Student: The target is a HicB family antitoxin from a Bacteroidota type II toxin-antitoxin system: MTRYLIIYEKGADGYSAYVPDLPGCTSAGATKKEVEQNIVEAIRLHIEMMIESGYPIPEANSESEMLVLA

The starting binder is a nanobody, numbered sequentially: ELQLVESGGGLVQAGGSLTVSCAASGRTSGIKYMGWSRQAPGKERELVAGISKKGVTFYADSVKGRFTISRDNAKNTLYLQMNSLKPEDTAMYYCAAIVLLDPDDEDGPKEGYWGQGTQVTVSG

In silico complex, binder last:
Amino acid sequence: MTRYLIIYEKGADGYSAYVPDLPGCTSAGATKKEVEQNIVEAIRLHIEMMIESGYPIPEANSESEMLVLA
Amino acid sequence: ELQLVESGGGLVQAGGSLTVSCAASGRTSGIKYMGWSRQAPGKERELVAGISKKGVTFYADSVKGRFTISRDNAKNTLYLQMNSLKPEDTAMYYCAAIVLLDPDDEDGPKEGYWGQGTQVTVSG
Repeated sequence: MTRYLIIYEKGADGYSAYVPDLPGCTSAGATKKEVEQNIVEAIRLHIEMMIESGYPIPEANSESEMLVLA
Repeated sequence: ELQLVESGGGLVQAGGSLTVSCAASGRTSGIKYMGWSRQAPGKERELVAGISKKGVTFYADSVKGRFTISRDNAKNTLYLQMNSLKPEDTAMYYCAAIVLLDPDDEDGPKEGYWGQGTQVTVSG
């Protein structure tokens, strides 16, 4: 069971997402819900193509933390 | 049986553009994902880009912003538009497809298919 971190970014024209441990695995869209759905499919597409192509699956080594600054 | 045939490779100057394509024929109804890989001389194959049935894509970092994958579901054809080409993009480009053995079972067994490749050479 592999857990990949997803980072969402809000921009002026919508949302984007990327996966630090899967370089190139990204999504963008007008709403966060659209981006959430698309990044999950992008991860599955990426991983399933790697498996069927015989490539090693990248390790999930990313973590996140929120630092509160007053 | 699914068959994949690539075309459109050739010699192009650095900074130039080229489109490679892949025609899928035969048992196309179970295709879940399609994509491109490449292999440069003396290097391991590298996954370049992939696309789902609904048009969700991924790209390797090395080509992001320069390459665009697309598919024409009516023609069962996959495309890779390559812009701003660099000598390091020189490789044999292979079409790939991941096919569900049962199209009605999205989580079921899958099989990978590969074309014979088309050569892209970037000089300059």

Tutor: The structures and binding effects are predictions, not measurements, and may be mistaken.

Student: Take Y33V, F58R and Y59K together. Binder Tyr33 rests against target Arg44, Leu45 and Glu48, Phe58 against target Leu45, His46 and Met49, and Tyr59 grazes target Pro23 and Gly24. Should this mutant bind worse than the start?

Tutor: Yes, it is predicted to bind far worse, with no reliable placement on the target. Removing two aromatic rings from around target Leu45 may be responsible, but no change is tested alone. The start remains the working design.

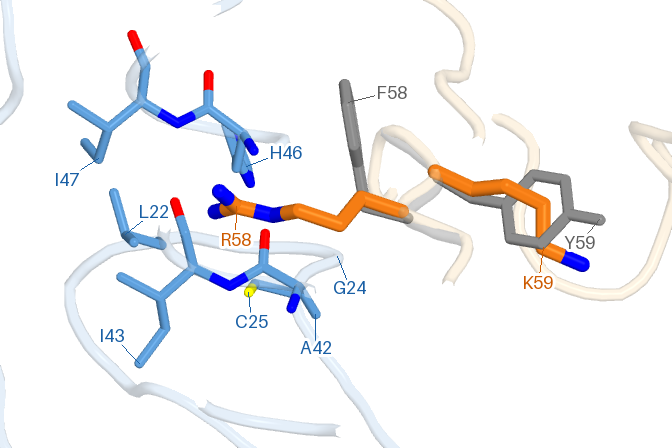
F58R and Y59K overlaid on the earlier pose near target Gly24, Ala42 and His46, with old side chains gray, new ones orange and target residues blue. Here and below, any dashes link polar atoms that lie close in one sampled model; the text goes by what most predictions agree on, which may be fewer bonds.

Student: Binder Lys54 forms a salt bridge with target Glu41, Thr57 brushes target Thr26, Ala42 and Leu45, and Asp104 makes no lasting contact. Say whether K54R, T57S and D104Y together raise binding.

Tutor: They do, in the prediction, and all three enter the working design. Arg54 keeps the salt bridge and adds a hydrogen bond to target Asn38, while Ser57 and Tyr104 gain no contacts. Arginine's broad guanidinium group can reach both partners, a plausible cause that this mutant doesn't isolate.

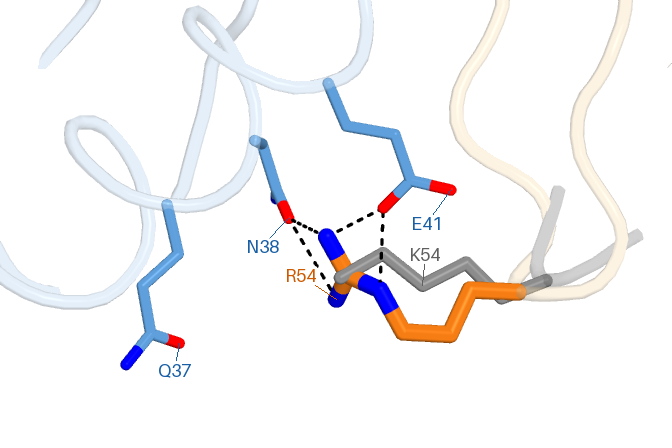
K54R beside target Gln37, Asn38 and Glu41.

Student: Binder Ile51 only grazes target Leu45. Does I51W sacrifice binding strength?

Tutor: Yes, predicted strength falls sharply. Trp51 makes the same faint contact, but binder Lys32 loses its salt bridge to target Glu48, and Arg54 its links to target Asn38 and Glu41. The replacement may disturb the packing that positions the binding loops.

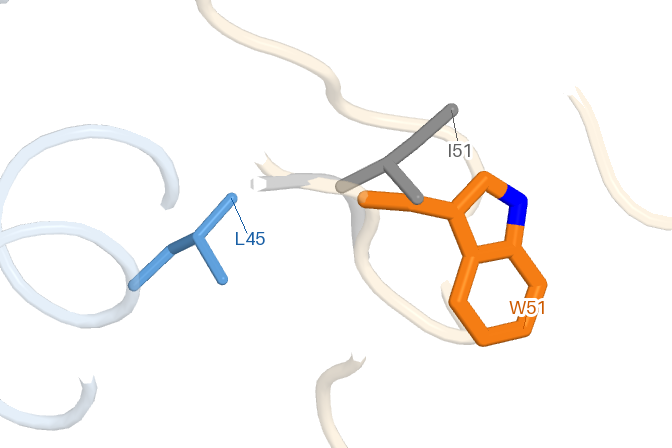
I51W with target Leu45.

Student: Binder Val56 nestles against target Asn38, Glu41 and Ala42. True or false: V56K makes a weaker binder.

Tutor: True, it is expected to be far weaker, and no convincing complex emerges. Despite the acidic target Glu41 nearby, a long, charged lysine probably fits poorly where compact valine meets the helix.

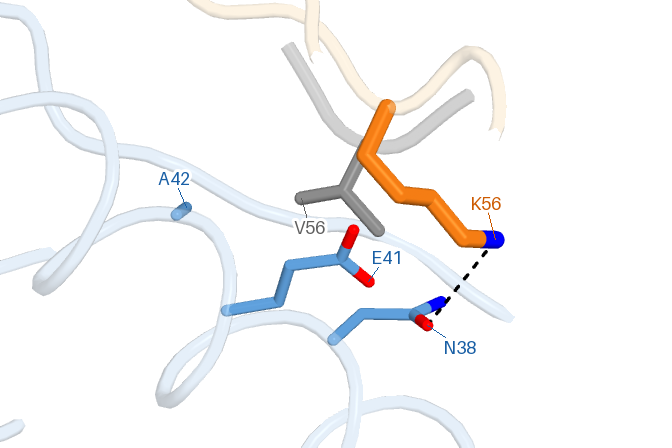
V56K facing target Asn38, Glu41 and Ala42.

Student: Binder Asp102, in CDR3, has no stable contact with the target. Should D102N bind worse than the working design?

Tutor: No, predicted binding is about the same. Asn102 doesn't engage the target either, so this charge seems unimportant. Asp102 stays.

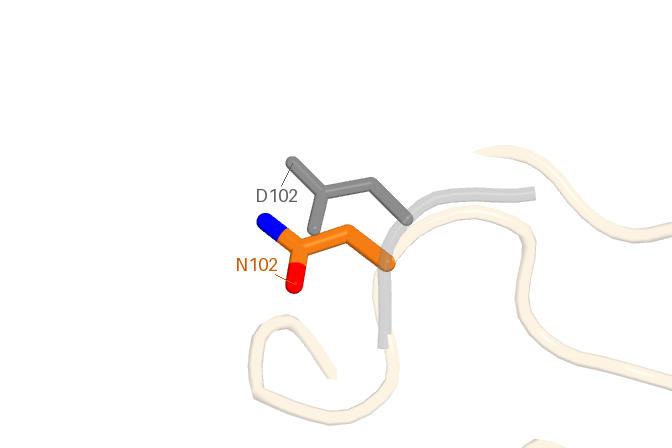
D102N, with no target residue close enough to show.

Student: Binder Ser29, in CDR1, also lacks a regular partner on the target. Say whether S29L raises binding.

Tutor: It doesn't; computed binding is flat. Leu29 apparently finds no target surface to bury itself against, and Ser29 stays.

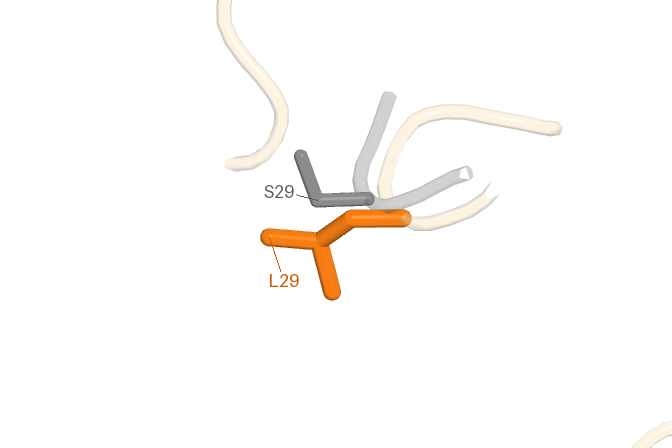
S29L, with no target residue in range.

Student: Binder Gly35 lightly touches target Met49. Does G35R cost binding strength?

Tutor: Yes, the predicted loss is large, and the binder's placement becomes uncertain. Glycine has no side chain, so arginine likely brings both crowding and charge to a hydrophobic patch.

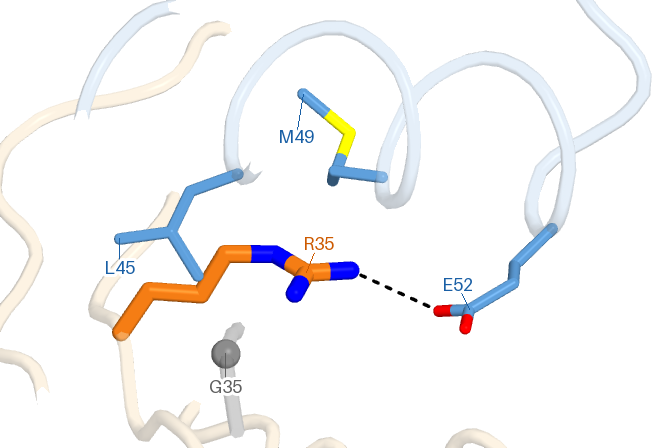
G35R near target Leu45, Met49 and Glu52.

Student: Back to binder Ile51 and its glancing contact with target Leu45. True or false: I51M weakens binding.

Tutor: True, modelled binding is far weaker. Met51 still skims that leucine, so the contacts don't explain it. Since tryptophan also fares badly, isoleucine's branched shape may support CDR2 from within.

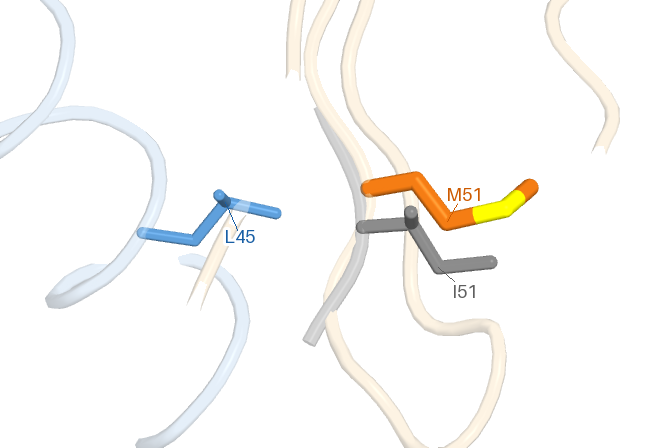
I51M with target Leu45.

Student: V56F replaces the binder valine lying against target Asn38, Glu41 and Ala42. Should this mutant bind worse?

Tutor: Yes, far worse by prediction, with no trustworthy bound arrangement. Phenylalanine is hydrophobic yet does as poorly as lysine, which suggests that size is the shared problem.

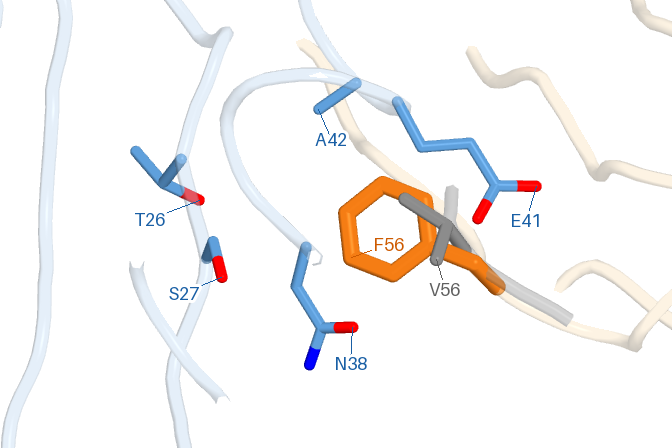
V56F among target Thr26, Asn38, Glu41 and Ala42.

Student: Binder Ser52, in CDR2, touches target Glu41 and hydrogen-bonds to it. Say whether S52N raises binding.

Tutor: It does in the model, and it joins the working design. Asn52 keeps the hydrogen bond, and binder Arg54 now also lies against that glutamate. Binder Tyr33 leaves target Arg44, gaining contact with target Met49 and a hydrogen bond to Glu48. Binder Asp61 loses its bond to the backbone of target Gly24, and Ile98 its contact with target Glu48. The longer amide may settle the interface more favorably overall.

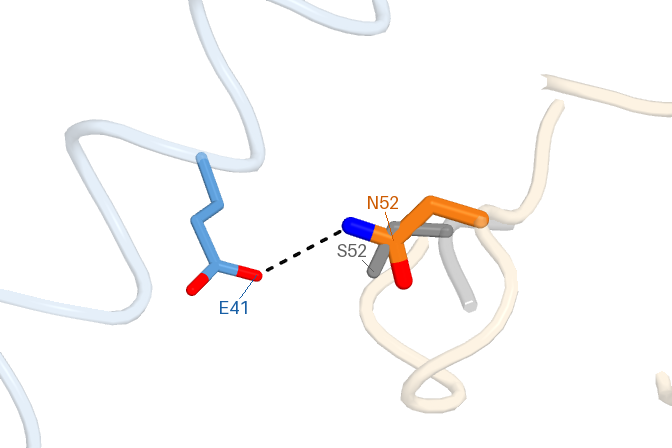
S52N beside target Glu41.

Student: Binder Tyr33 now covers target Leu45, Glu48 and Met49, with that hydrogen bond to Glu48. Does Y33S sacrifice strength?

Tutor: Yes, predicted strength drops. Ser33 hardly reaches those residues. Binder Lys32, Ile98 and Lys110 gain packing against target Glu48, but apparently cannot replace the ring and its far-reaching hydroxyl.

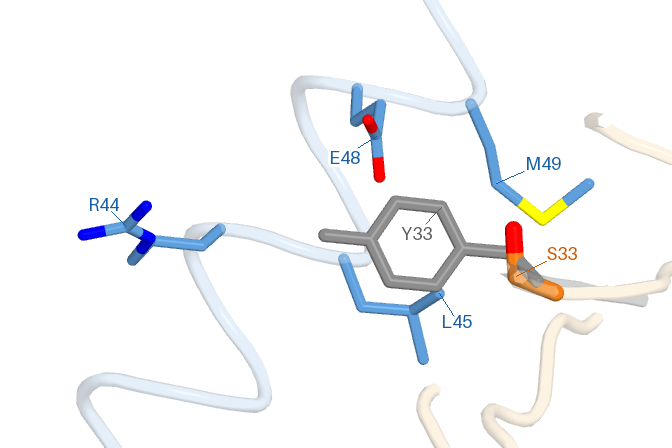
Y33S opposite target Arg44, Leu45, Glu48 and Met49.

Student: Binder Ala96, at the base of CDR3, makes no persistent target contact. True or false: A96W weakens the binder.

Tutor: True, computed binding is far weaker, without a dependable pose. A residue can matter without touching the target, and the bulky indole may displace neighbors that do touch it.

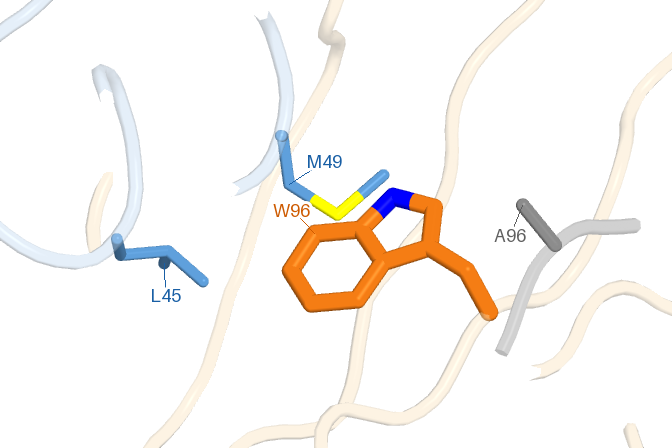
A96W near target Leu45 and Met49.

Student: Binder Arg54 hydrogen-bonds to target Asn38 and pairs with target Glu41. Should the reversal R54K bind worse than the working design?

Tutor: Yes, it is expected to bind worse. Lys54 retains the packing and salt bridge with target Glu41 but loses the bond to Asn38. This isolates arginine's benefit, which probably comes from holding both partners.

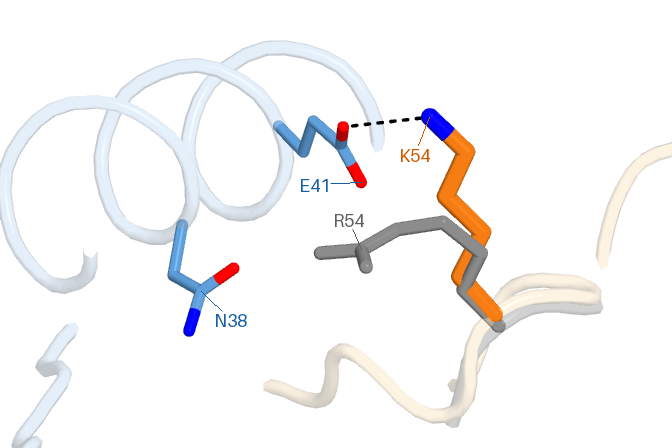
R54K with target Asn38 and Glu41.

Student: Binder Gly35 grazes target Met49, Val56 sits against target Glu41 and Ala42, and Ile98 against target Met49 and Glu52. Say whether G35I, V56R and I98R together raise binding.

Tutor: They don't; they lower predicted binding greatly, leaving no credible complex. Blame can't be divided, though enlarging binder position 35 or 56 is already damaging in single mutants.

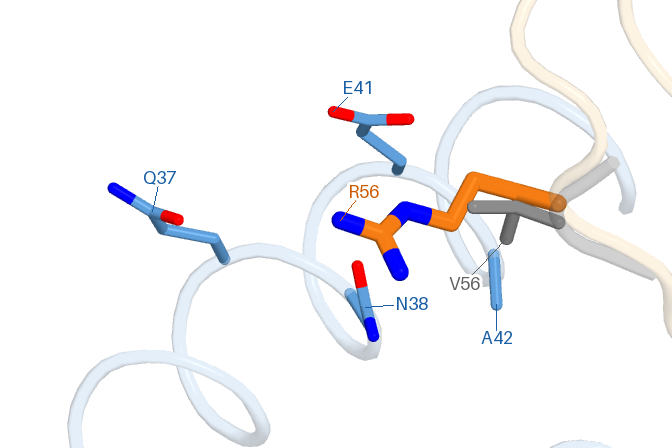
V56R overlaid on the earlier pose, near target Asn38, Glu41 and Ala42.

Student: Binder Asn52 hydrogen-bonds to target Glu41, Val56 meets target Glu41 and Ala42, and Glu111 brushes target Glu52. Does combining N52D, V56W and E111D sacrifice strength?

Tutor: Yes, a great deal is predicted to be lost, and the binding mode is unresolved. Asp52 could repel target Glu41 and Trp56 could crowd the helix, but their effects aren't separated.

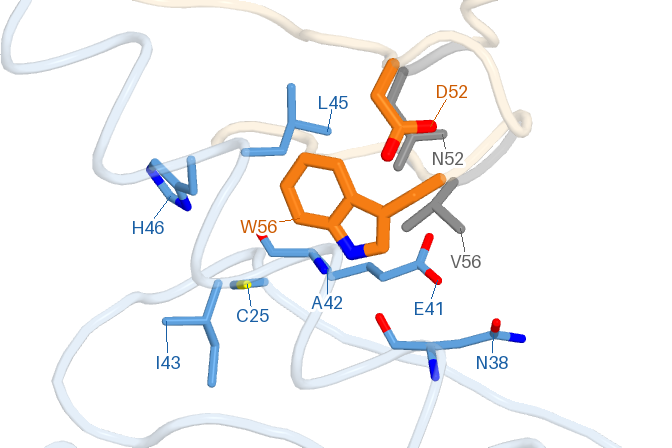
V56W and N52D overlaid on the earlier pose, near target Asn38, Glu41, Ala42 and Leu45.

Student: Binder Gly112, in CDR3, now makes only faint contact with target Glu52. True or false: G112A makes a weaker binder.

Tutor: False, it is predicted to become stronger, and the working design takes the change. Ala112 still just grazes that glutamate. In the binder's framework, Ser37 gains a hydrogen bond to target Tyr55, while Arg45 loses a backbone hydrogen bond to it. Alanine may stiffen the loop's end, though its own contacts don't explain the gain.

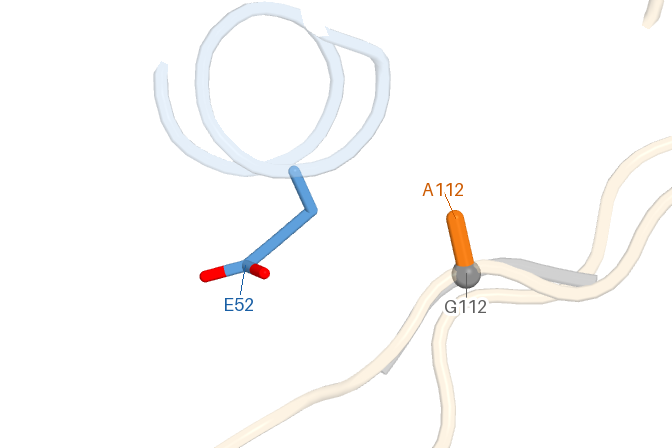
G112A beside target Glu52.

Student: Binder Ser57 skims target Thr26, Ala42 and Leu45. Should S57F bind worse?

Tutor: No, modelled binding is about the same, so Ser57 stays. Phe57 touches those residues just as lightly. Binder Lys64 loses its hydrogen bond and packing with target Thr26, which suggests they are dispensable here.

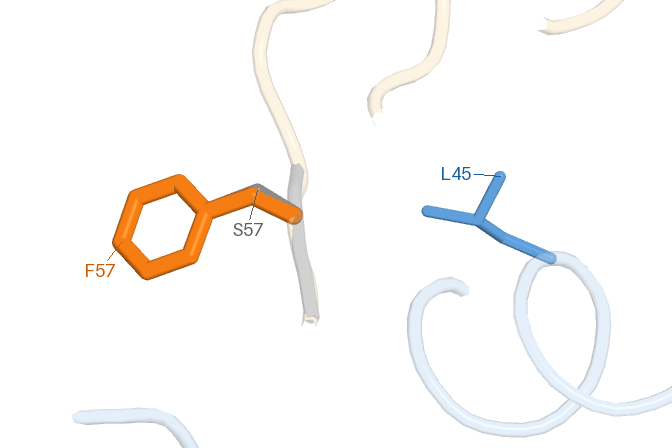
S57F near target Leu45.

Student: Which design comes out best?

Tutor: The one carrying S52N, K54R, T57S, D104Y and G112A. It has a confidently modelled interface and is predicted to bind far better than the start: ELQLVESGGGLVQAGGSLTVSCAASGRTSGIKYMGWSRQAPGKERELVAGINKRGVSFYADSVKGRFTISRDNAKNTLYLQMNSLKPEDTAMYYCAAIVLLDPYDEDGPKEAYWGQGTQVTVSG

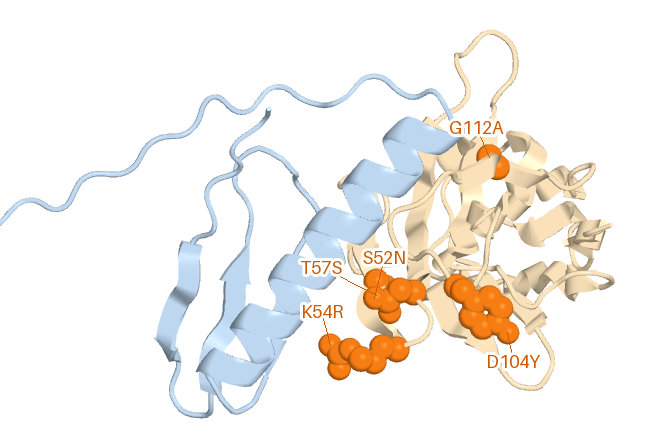
The final complex, with the target pale blue, the binder pale orange and side chains that differ from the start as orange spheres.

Student: What does this target want from a binder?

Tutor: The predictions favor a hydrophobic center with polar partners around it. Aromatic binder Tyr33 and Phe58 cover the target helix at Leu45 and Met49, with the aliphatic Leu47 and Ile98 of the binder alongside. Target Glu41 suits a neutral hydrogen-bond donor at binder position 52, asparagine over serine, and arginine over lysine at 54, which also reaches target Asn38. Target Glu48 pairs with binder Lys32 and Tyr33, and target Tyr55 with framework Ser37 and Arg45.

Within the binder, they also favor alanine at 112, isoleucine at 51, and keeping Gly35, Val56 and Ala96 small. The changes tried at 29, 57 and 102 offer no evident gain. Avoid shrinking Tyr33, and above all avoid adding bulk at positions 35, 56 and 96.